The surface that the binder covers on this target, a peptidyl-prolyl cis-trans isomerase from the FCB group of bacteria, is a hydrophobic patch bordered by polar side chains and loops. Experimental measurements play no part here: every structure and every effect on binding is a computational prediction.

Target sequence: MGPRPRMVVETDGGEIVVVLAADEAPQTVTTLAEYIEAGHFDGVPFHRVIPNFVAQGGDVVFGDGSGTPGARLTSEFTQIPFVRGVVGMASSGKDTEGSQFFFTHSPQFHLDGAYTAFGWVESGEDAMDRIQPADRIVSVRWMPDPELGGR

Starting binder sequence: SEEDIEEALEELEEVMKEFEELKEKGVVDVNESIGKVMEYFNKLFEVAEENGEESDFLKELKDRKDDFSSKLMDSDSEEEDEEILDEFVDDFLG

This is the structural model for those sequences.
């Protein structure tokens, strides 16, 4: 997968390309790759969208934020600061992550060290801004790190 | 300047008073109100950064905004979001 694979999130408002920090949050990125390959994010709503703050989705169990998949993840508190476009894992405290993730619409630096920041939007910030409550993830695709060469 | 900071603060307070008015009328959109509060905090801190100003007041304001944001991240419902916003606005304007 290399240190910087991508997840390509297709929404009704367009495509969002997220760089994944596999070298900084390897367990998180590996688990997301499994959900993506299994198609578990397809059709899942963005159940919590607050303008100028966050857009959160990815509850693969119930779609409403109350779902927890079987195994919880270990928090991987990276050095990636929560600036606009950074993507983090939702949690109820350390080591409680499931499948839910959120985009940040604006700097939220107080989340640094409290949430796993595992990636950032490379393109599609306009599509990120267009996400509305109950919009759905149309699909998510995995892309290997483009710097790996020839795959 | 300090005058630019005061103007940005007044705008933020106006947004908070608008929330109180809409809530009293029973027509509040909680997510829209939170979004406006976040927008005007962002404007306030951008103005402070551009002016190179740092004070105990601005640090305290940032801490209060950060606590507010953290509570919202832990919230599970719009009703809880409204309570968090209501408490924050009451404390901020009081």
């Amino acid at each position: 997968m290399g240190p910087r694979p991508r997840m390509v999130v297709e929404t009704d408002g367009g495509e969002i390309v997220v760089v994944l920090a596999a070298d900084e949050a390897p367990q998180t990125v590996t688990t997301l790759a499994e959900y993506i390959e299994a198609g578990h994010f397809d059709g899942v709503p963005f159940h919590r969208v607050i303008p100028n703050f966050v857009a959160q989705g990815g509850d693969v169990v119930f779609g409403d934020g109350s779902g927890t998949p079987g195994a919880r993840l270990t928090s991987e508190f990276t050095q990636i600061p929560f600036v606009r476009g950074v993507v983090g894992m939702a949690s109820s405290g350390k080591d409680t992550e499931g499948s839910q993730f959120f985009f940040t619409h604006s700097p939220q630096f107080h989340l640094d060290g409290a949430y796993t920041a595992f990636g950032w939007v490379e393109s599609g910030e306009d599509a990120m801004d267009r996400i509305q409550p109950a919009d759905r993830i149309v699909s998510v695709r995995w892309m290997p790190d483009p710097e790996l060469g020839g795959r | 300047s300090e005058e630019d900071i005061e103007e940005a603060l007044e705008e933020l307070e106006e947004v908070m008073k608008e929330f109180e008015e809409l809530k009293e009328k029973g027509v509040v959109d909680v997510n829209e109100s939170i979004g406006k509060v976040m927008e005007y905090f962002n404007k306030l801190f951008e103005v402070a950064e551009e002016n190179g100003e740092e004070s105990d007041f601005l640090k305290e304001l940032k801490d209060r905004k950060d606590d507010f944001s953290s509570k919202l991240m832990d919230s599970d419902s719009e009703e809880e979001d409204e309570e968090i916003l209501d408490e924050f606005v009451d404390d901020f304007l009081g």

The target's F53, F102, L111 and Y115 form the patch, with R48 through N52 along one edge and S106 through H110 along another. The binder is a helical miniprotein of 94 residues. Its second helix follows the target's V49 to F53, its third lies across the patch, and its fourth reaches the target's R48. Each variant is compared with the parent sequence, meaning the best design up to that point.

Changing N to H at position 42, in the binder's second helix, is expected to leave affinity about the same. The asparagine hydrogen-bonds to the target's S106, whereas the histidine finds no consistent partner. That bond appears to be dispensable, and the parent sequence stays.

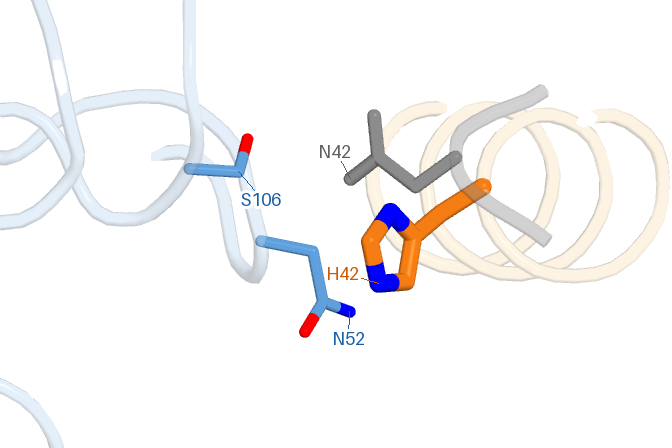
N to H at position 42 near the target's N52 and S106, with the old side chain in gray, the new one in orange and target residues in blue. These views use one predicted model apiece and draw its polar contacts as dashes; the discussion ignores those that don't recur across predictions.

G to F at position 35, also in the second helix, is expected to reduce affinity. The glycine's backbone hydrogen-bonds to the target's N52. Phenylalanine instead packs against the target's V49, P51 and P133, and the binder shifts: its M38 moves from the target's N52 and F53 to I50 and P51, and its N31 trades the backbone of the target's V49 for that of H47. Glycine probably allows a close approach that a ring prevents, so it stays.

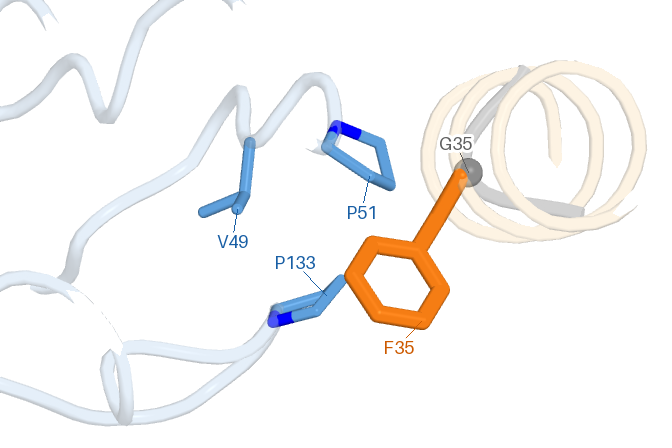
G to F at position 35 with the target's V49, P51 and P133, the old binder overlaid on the new pose.

With K to R at position 65, in the third helix, expected affinity is essentially unchanged. The lysine's hydrogen bond to the target's Q108 gives way to a glancing contact with P107, while the binder's S69 gains a hydrogen bond to the target's H110. These changes may offset each other, or neither may matter much. Lysine is retained.

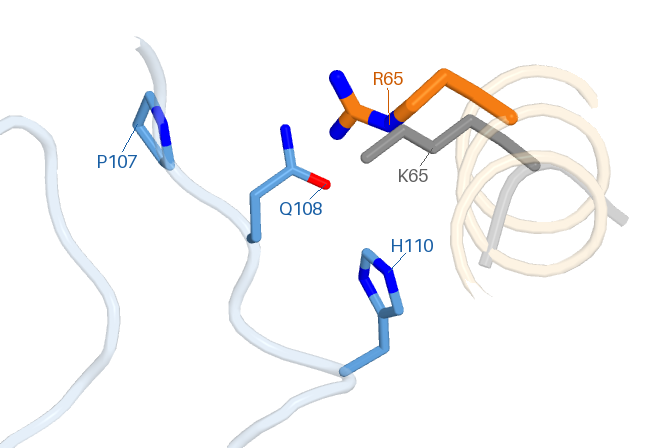
K to R at position 65 beside the target's P107, Q108 and H110.

K to R at position 17 also makes no appreciable difference to expected affinity. Neither side chain has a lasting contact with the target from this spot in the first helix, and the positive charge is preserved. The substitution is not kept.

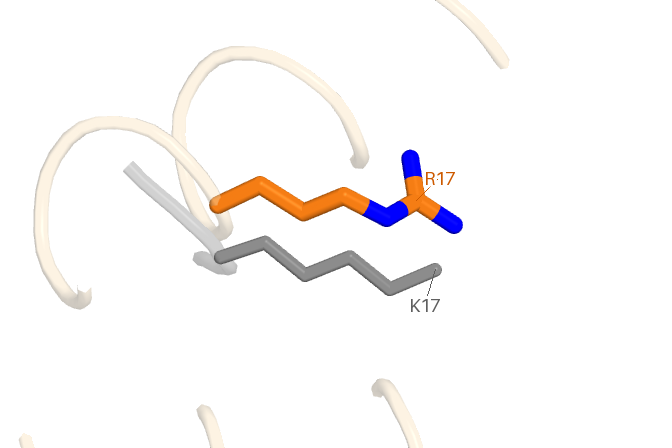
K to R at position 17, with no target residue near enough to show.

Substituting D to Q at position 81, in the fourth helix, is expected to reduce affinity. Aspartate forms a salt bridge with the target's R48, but neutral glutamine only brushes R48 and I50. The binder's M73 picks up a contact with the target's V54, which apparently cannot make up for the lost charge pair. Aspartate remains.

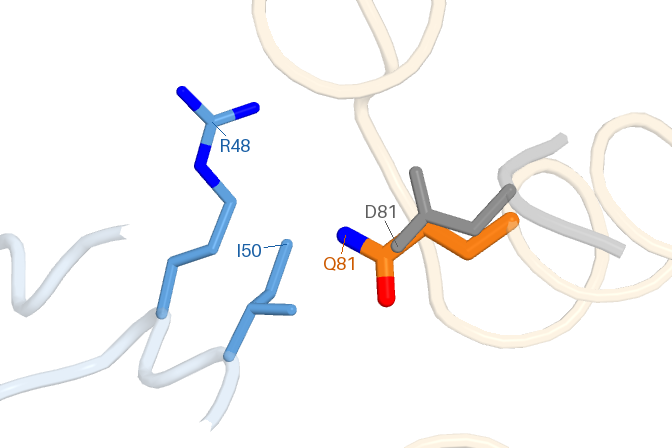
D to Q at position 81 next to the target's R48 and I50.

A large reduction in affinity is expected from L to F at position 72, in the third helix. Both residues hydrogen-bond through their backbone to the target's R48, but only leucine packs against the target's F53. The binder's M38 also loses contact with the target's N52. The broad, rigid ring likely fits poorly where leucine sits, and the variant is dropped.

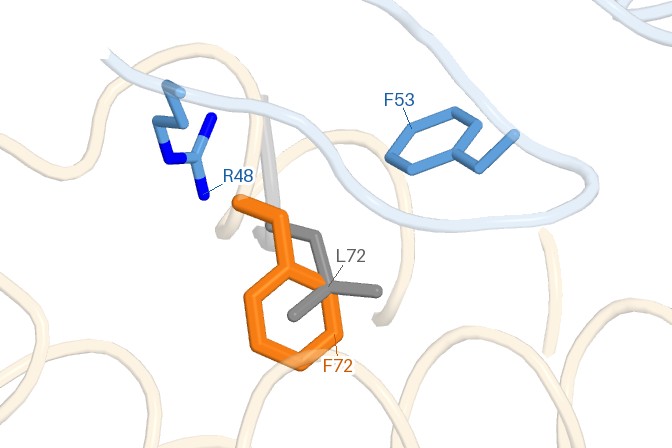
L to F at position 72 with the target's R48 and F53.

L to I at position 72 is expected to have little effect on affinity. Isoleucine preserves both the backbone bond to the target's R48 and the packing on F53, and the binder's M73 adds a contact with the target's V54. Together with the phenylalanine result, this suggests that size and shape matter here more than hydrophobicity alone. The parent sequence keeps leucine.

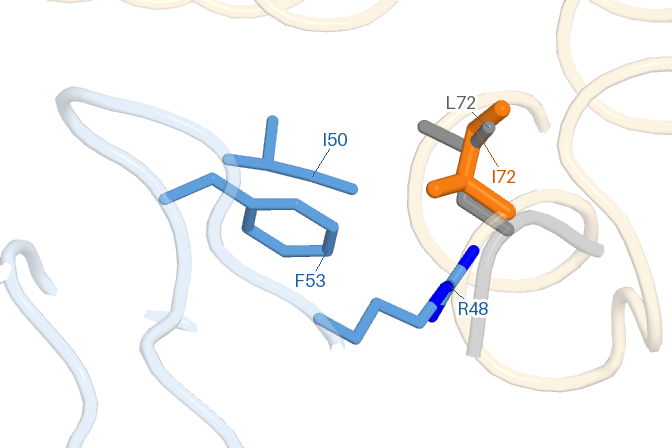
L to I at position 72 with the target's R48, I50 and F53.

M to E at position 73, the next residue along, is expected to reduce affinity sharply. Methionine packs against the target's F53, F102, L111 and Y115, while with glutamate the binder has no reliably predicted placement. A carboxylate in this greasy patch would have to shed water with little compensation, a plausible cause. Methionine stays.

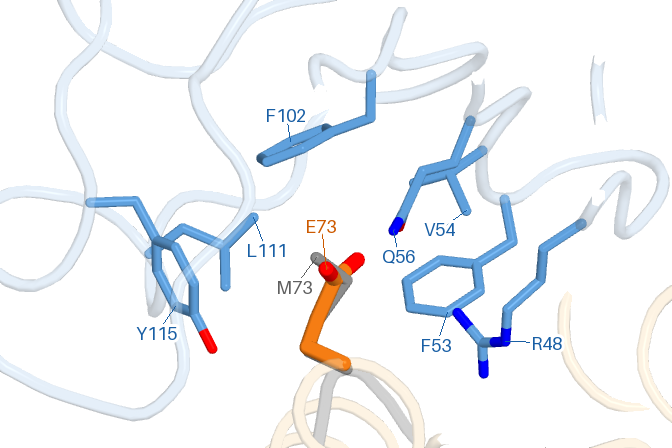
M to E at position 73 among target residues including F53, F102, L111 and Y115.

For M to Y at position 73, the expectation is reduced affinity. Tyrosine still packs on the target's F53, F102 and L111, trades Y115 for V54 and Q108, and hydrogen-bonds to the backbone of F53. The binder's S69 also gains a bond to the target's H110. However, the binder's G35 and M38 both lose the target's N52, and its K65 loses the target's Q108. The bulkier ring seems to fit at the expense of contacts elsewhere, and it is not adopted.

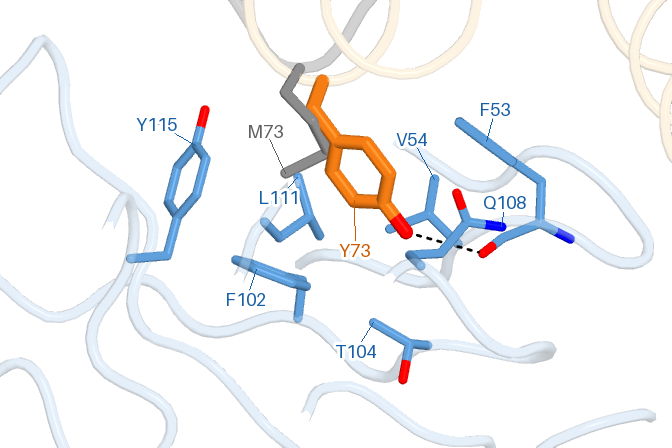
M to Y at position 73 among target residues including F53, V54, F102, Q108 and L111.

N to L at position 31, in the second helix, is expected to enhance affinity. Asparagine hydrogen-bonds to the backbone of the target's V49, whereas leucine rests lightly against V49, I50 and P51. Those three side chains are nonpolar, so leucine may suit them better, although such light contact explains the gain only in part. This variant becomes the parent sequence.

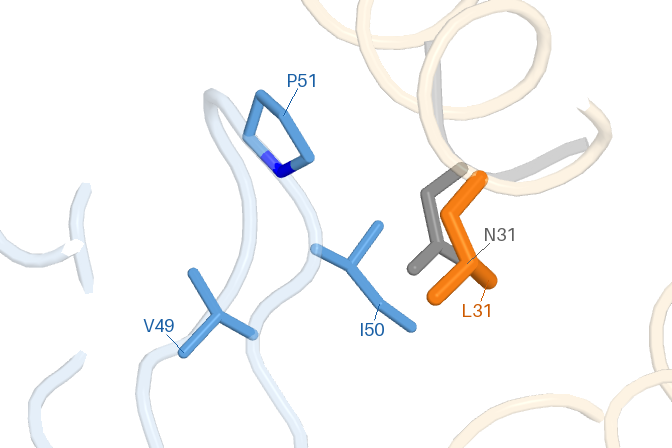
N to L at position 31 alongside the target's V49, I50 and P51.

Three substitutions together, M to L at position 38, E to S at position 39 and M to L at position 73, are expected to reduce affinity greatly. Leucine at 38 keeps the target's F53 but loses N52, and serine at 39 only grazes N52, against which the glutamate packs. Leucine at 73 keeps all of methionine's partners and adds the target's V54. The binder's D74 gains a hydrogen bond to the target's Y115, while its K65 loses the one to Q108. Looser packing around N52 may contribute, but no single substitution can be blamed, and none is kept.

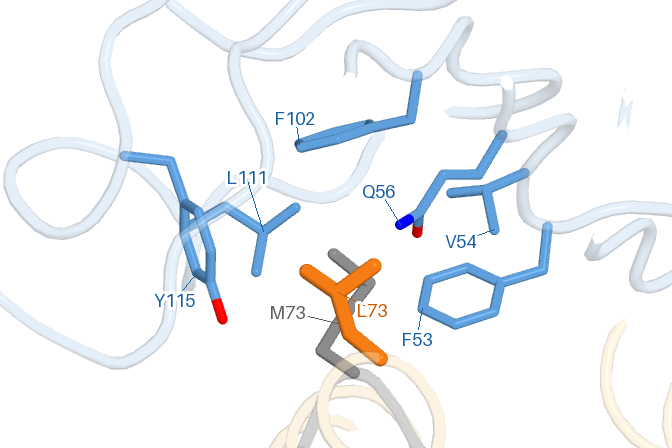
M to L at position 73, one of three substitutions, with target residues including F53, V54, F102, L111 and Y115.

G to Y at position 35 is expected to bring a steep reduction in affinity. In place of glycine's backbone bond to the target's N52, there is no dependable prediction of how the binder sits. As with phenylalanine, the likely problem is a ring where the helix runs close to the target's loop. Glycine is retained.

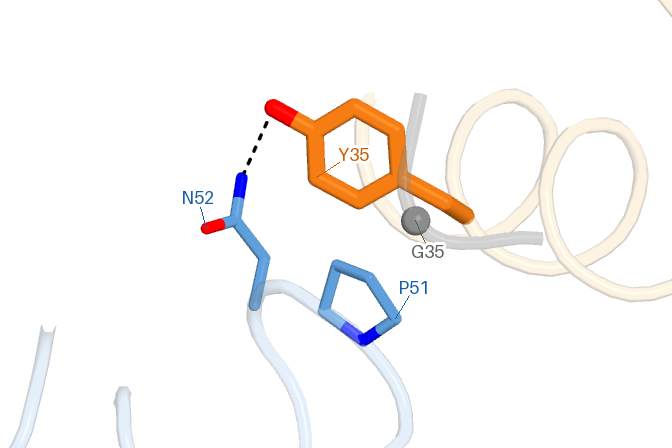
G to Y at position 35 by the target's P51 and N52.

Enhanced affinity is expected for E to K at position 39, in the second helix. Both side chains pack against the target's N52, so the contacts do not explain the difference. Reversing a charge on this very acidic binder might ease repulsion from the target, which is also acidic overall. Lysine joins L31 in the parent sequence.

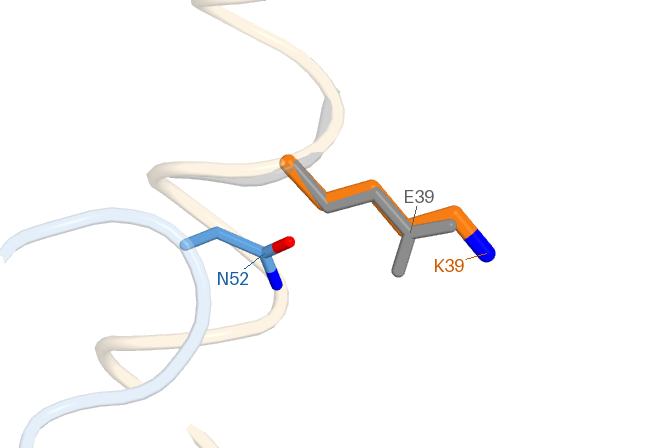
E to K at position 39 next to the target's N52.

S to G at position 69, in the third helix, leaves expected affinity roughly where it is. Serine packs on the target's F53 and H110, and glycine only skims them, while the binder's M73 gains the target's V54. The serine side chain appears to add little, but with no advantage to removing it, it stays.

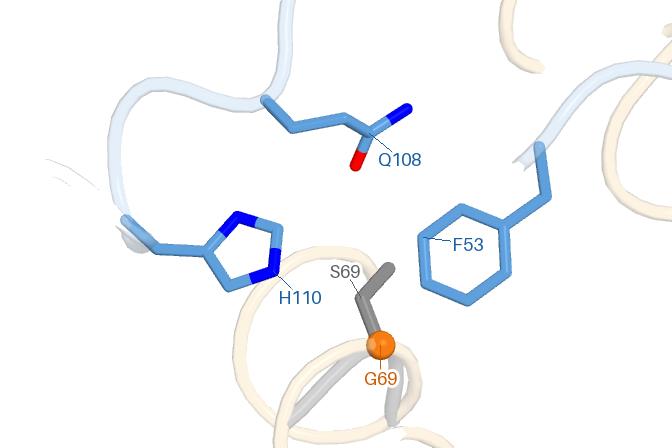
S to G at position 69 near the target's F53, Q108 and H110.

Combining E to K at position 11, V to Y at position 47 and E to L at position 82 is expected to enhance affinity. These lie in the binder's first, second and fourth helices, and none makes a persistent target contact before or after. The effect may be indirect, through the binder's fold or its smaller negative charge, and cannot be assigned to any one substitution. All three enter the parent sequence.

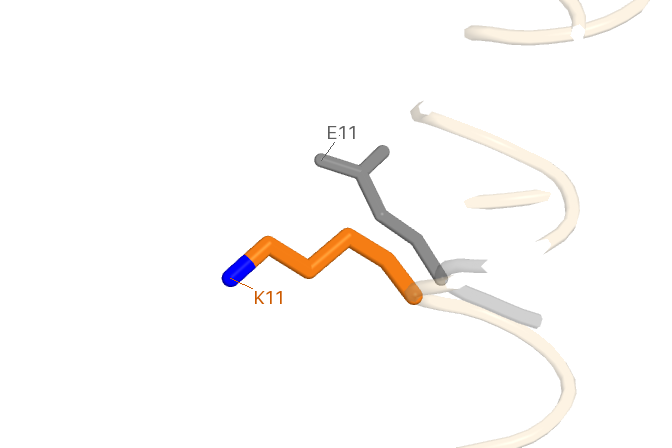
E to K at position 11, one of three substitutions, with no target residue in range.

L to G at position 85, in the fourth helix, is expected to reduce affinity substantially. The leucine has no regular contact with the target, yet the glycine variant cannot be placed with confidence. Glycine removes hydrophobic bulk and tends to destabilize helices, so the fold supporting the interface may suffer. Leucine is kept.

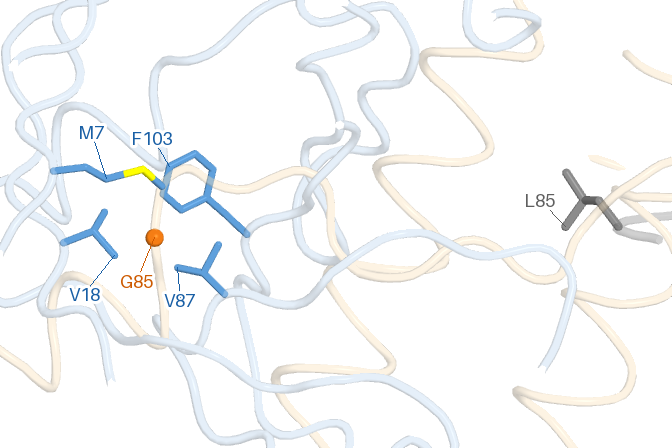
L to G at position 85, with the variant overlaid on the earlier design's pose and the target's M7, V18, V87 and F103 drawn.

The best design overall carries K11, L31, K39, Y47 and L82, and is expected to have much higher affinity than the starting binder. Its interface is predicted with confidence, with L31 now packing on the target's I50.

Final binder sequence: SEEDIEEALEKLEEVMKEFEELKEKGVVDVLESIGKVMKYFNKLFEYAEENGEESDFLKELKDRKDDFSSKLMDSDSEEEDLEILDEFVDDFLG

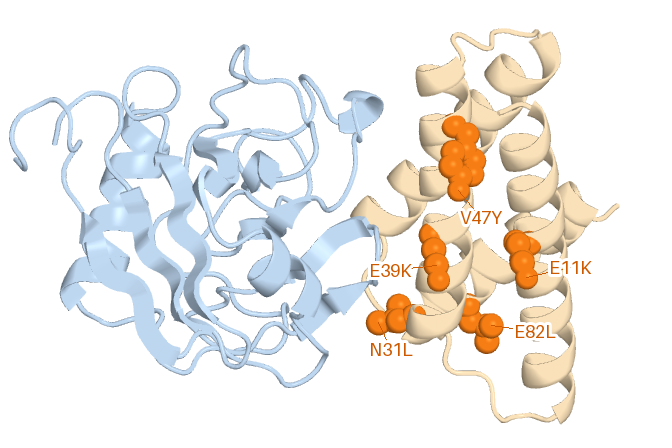
The final complex, with the target in pale blue, the binder in pale orange and side chains that differ from the start as orange spheres.

Against this target, the predictions favor aliphatic side chains over the hydrophobic patch: methionine at binder position 73, against the target's F53, F102, L111 and Y115, and leucine or isoleucine at 72, against F53. Along the edge, they favor leucine at 31 beside the target's I50, glycine at 35 and lysine at 39 by N52, and aspartate at 81 opposite R48. The binder's I34, M38 and D66 also hold contacts, with the target's I50, N52 and F53, and H110 respectively, but are not tested individually. Binder positions 42, 65 and 69 each tolerate the alternative tried.

The predictions disfavor aromatic rings at binder positions 35, 72 and 73, an acid at 73, loss of the charge at 81 and glycine at 85. A new contact is a poor guide on its own, since rings that gain partners here also disrupt the contacts around the target's N52.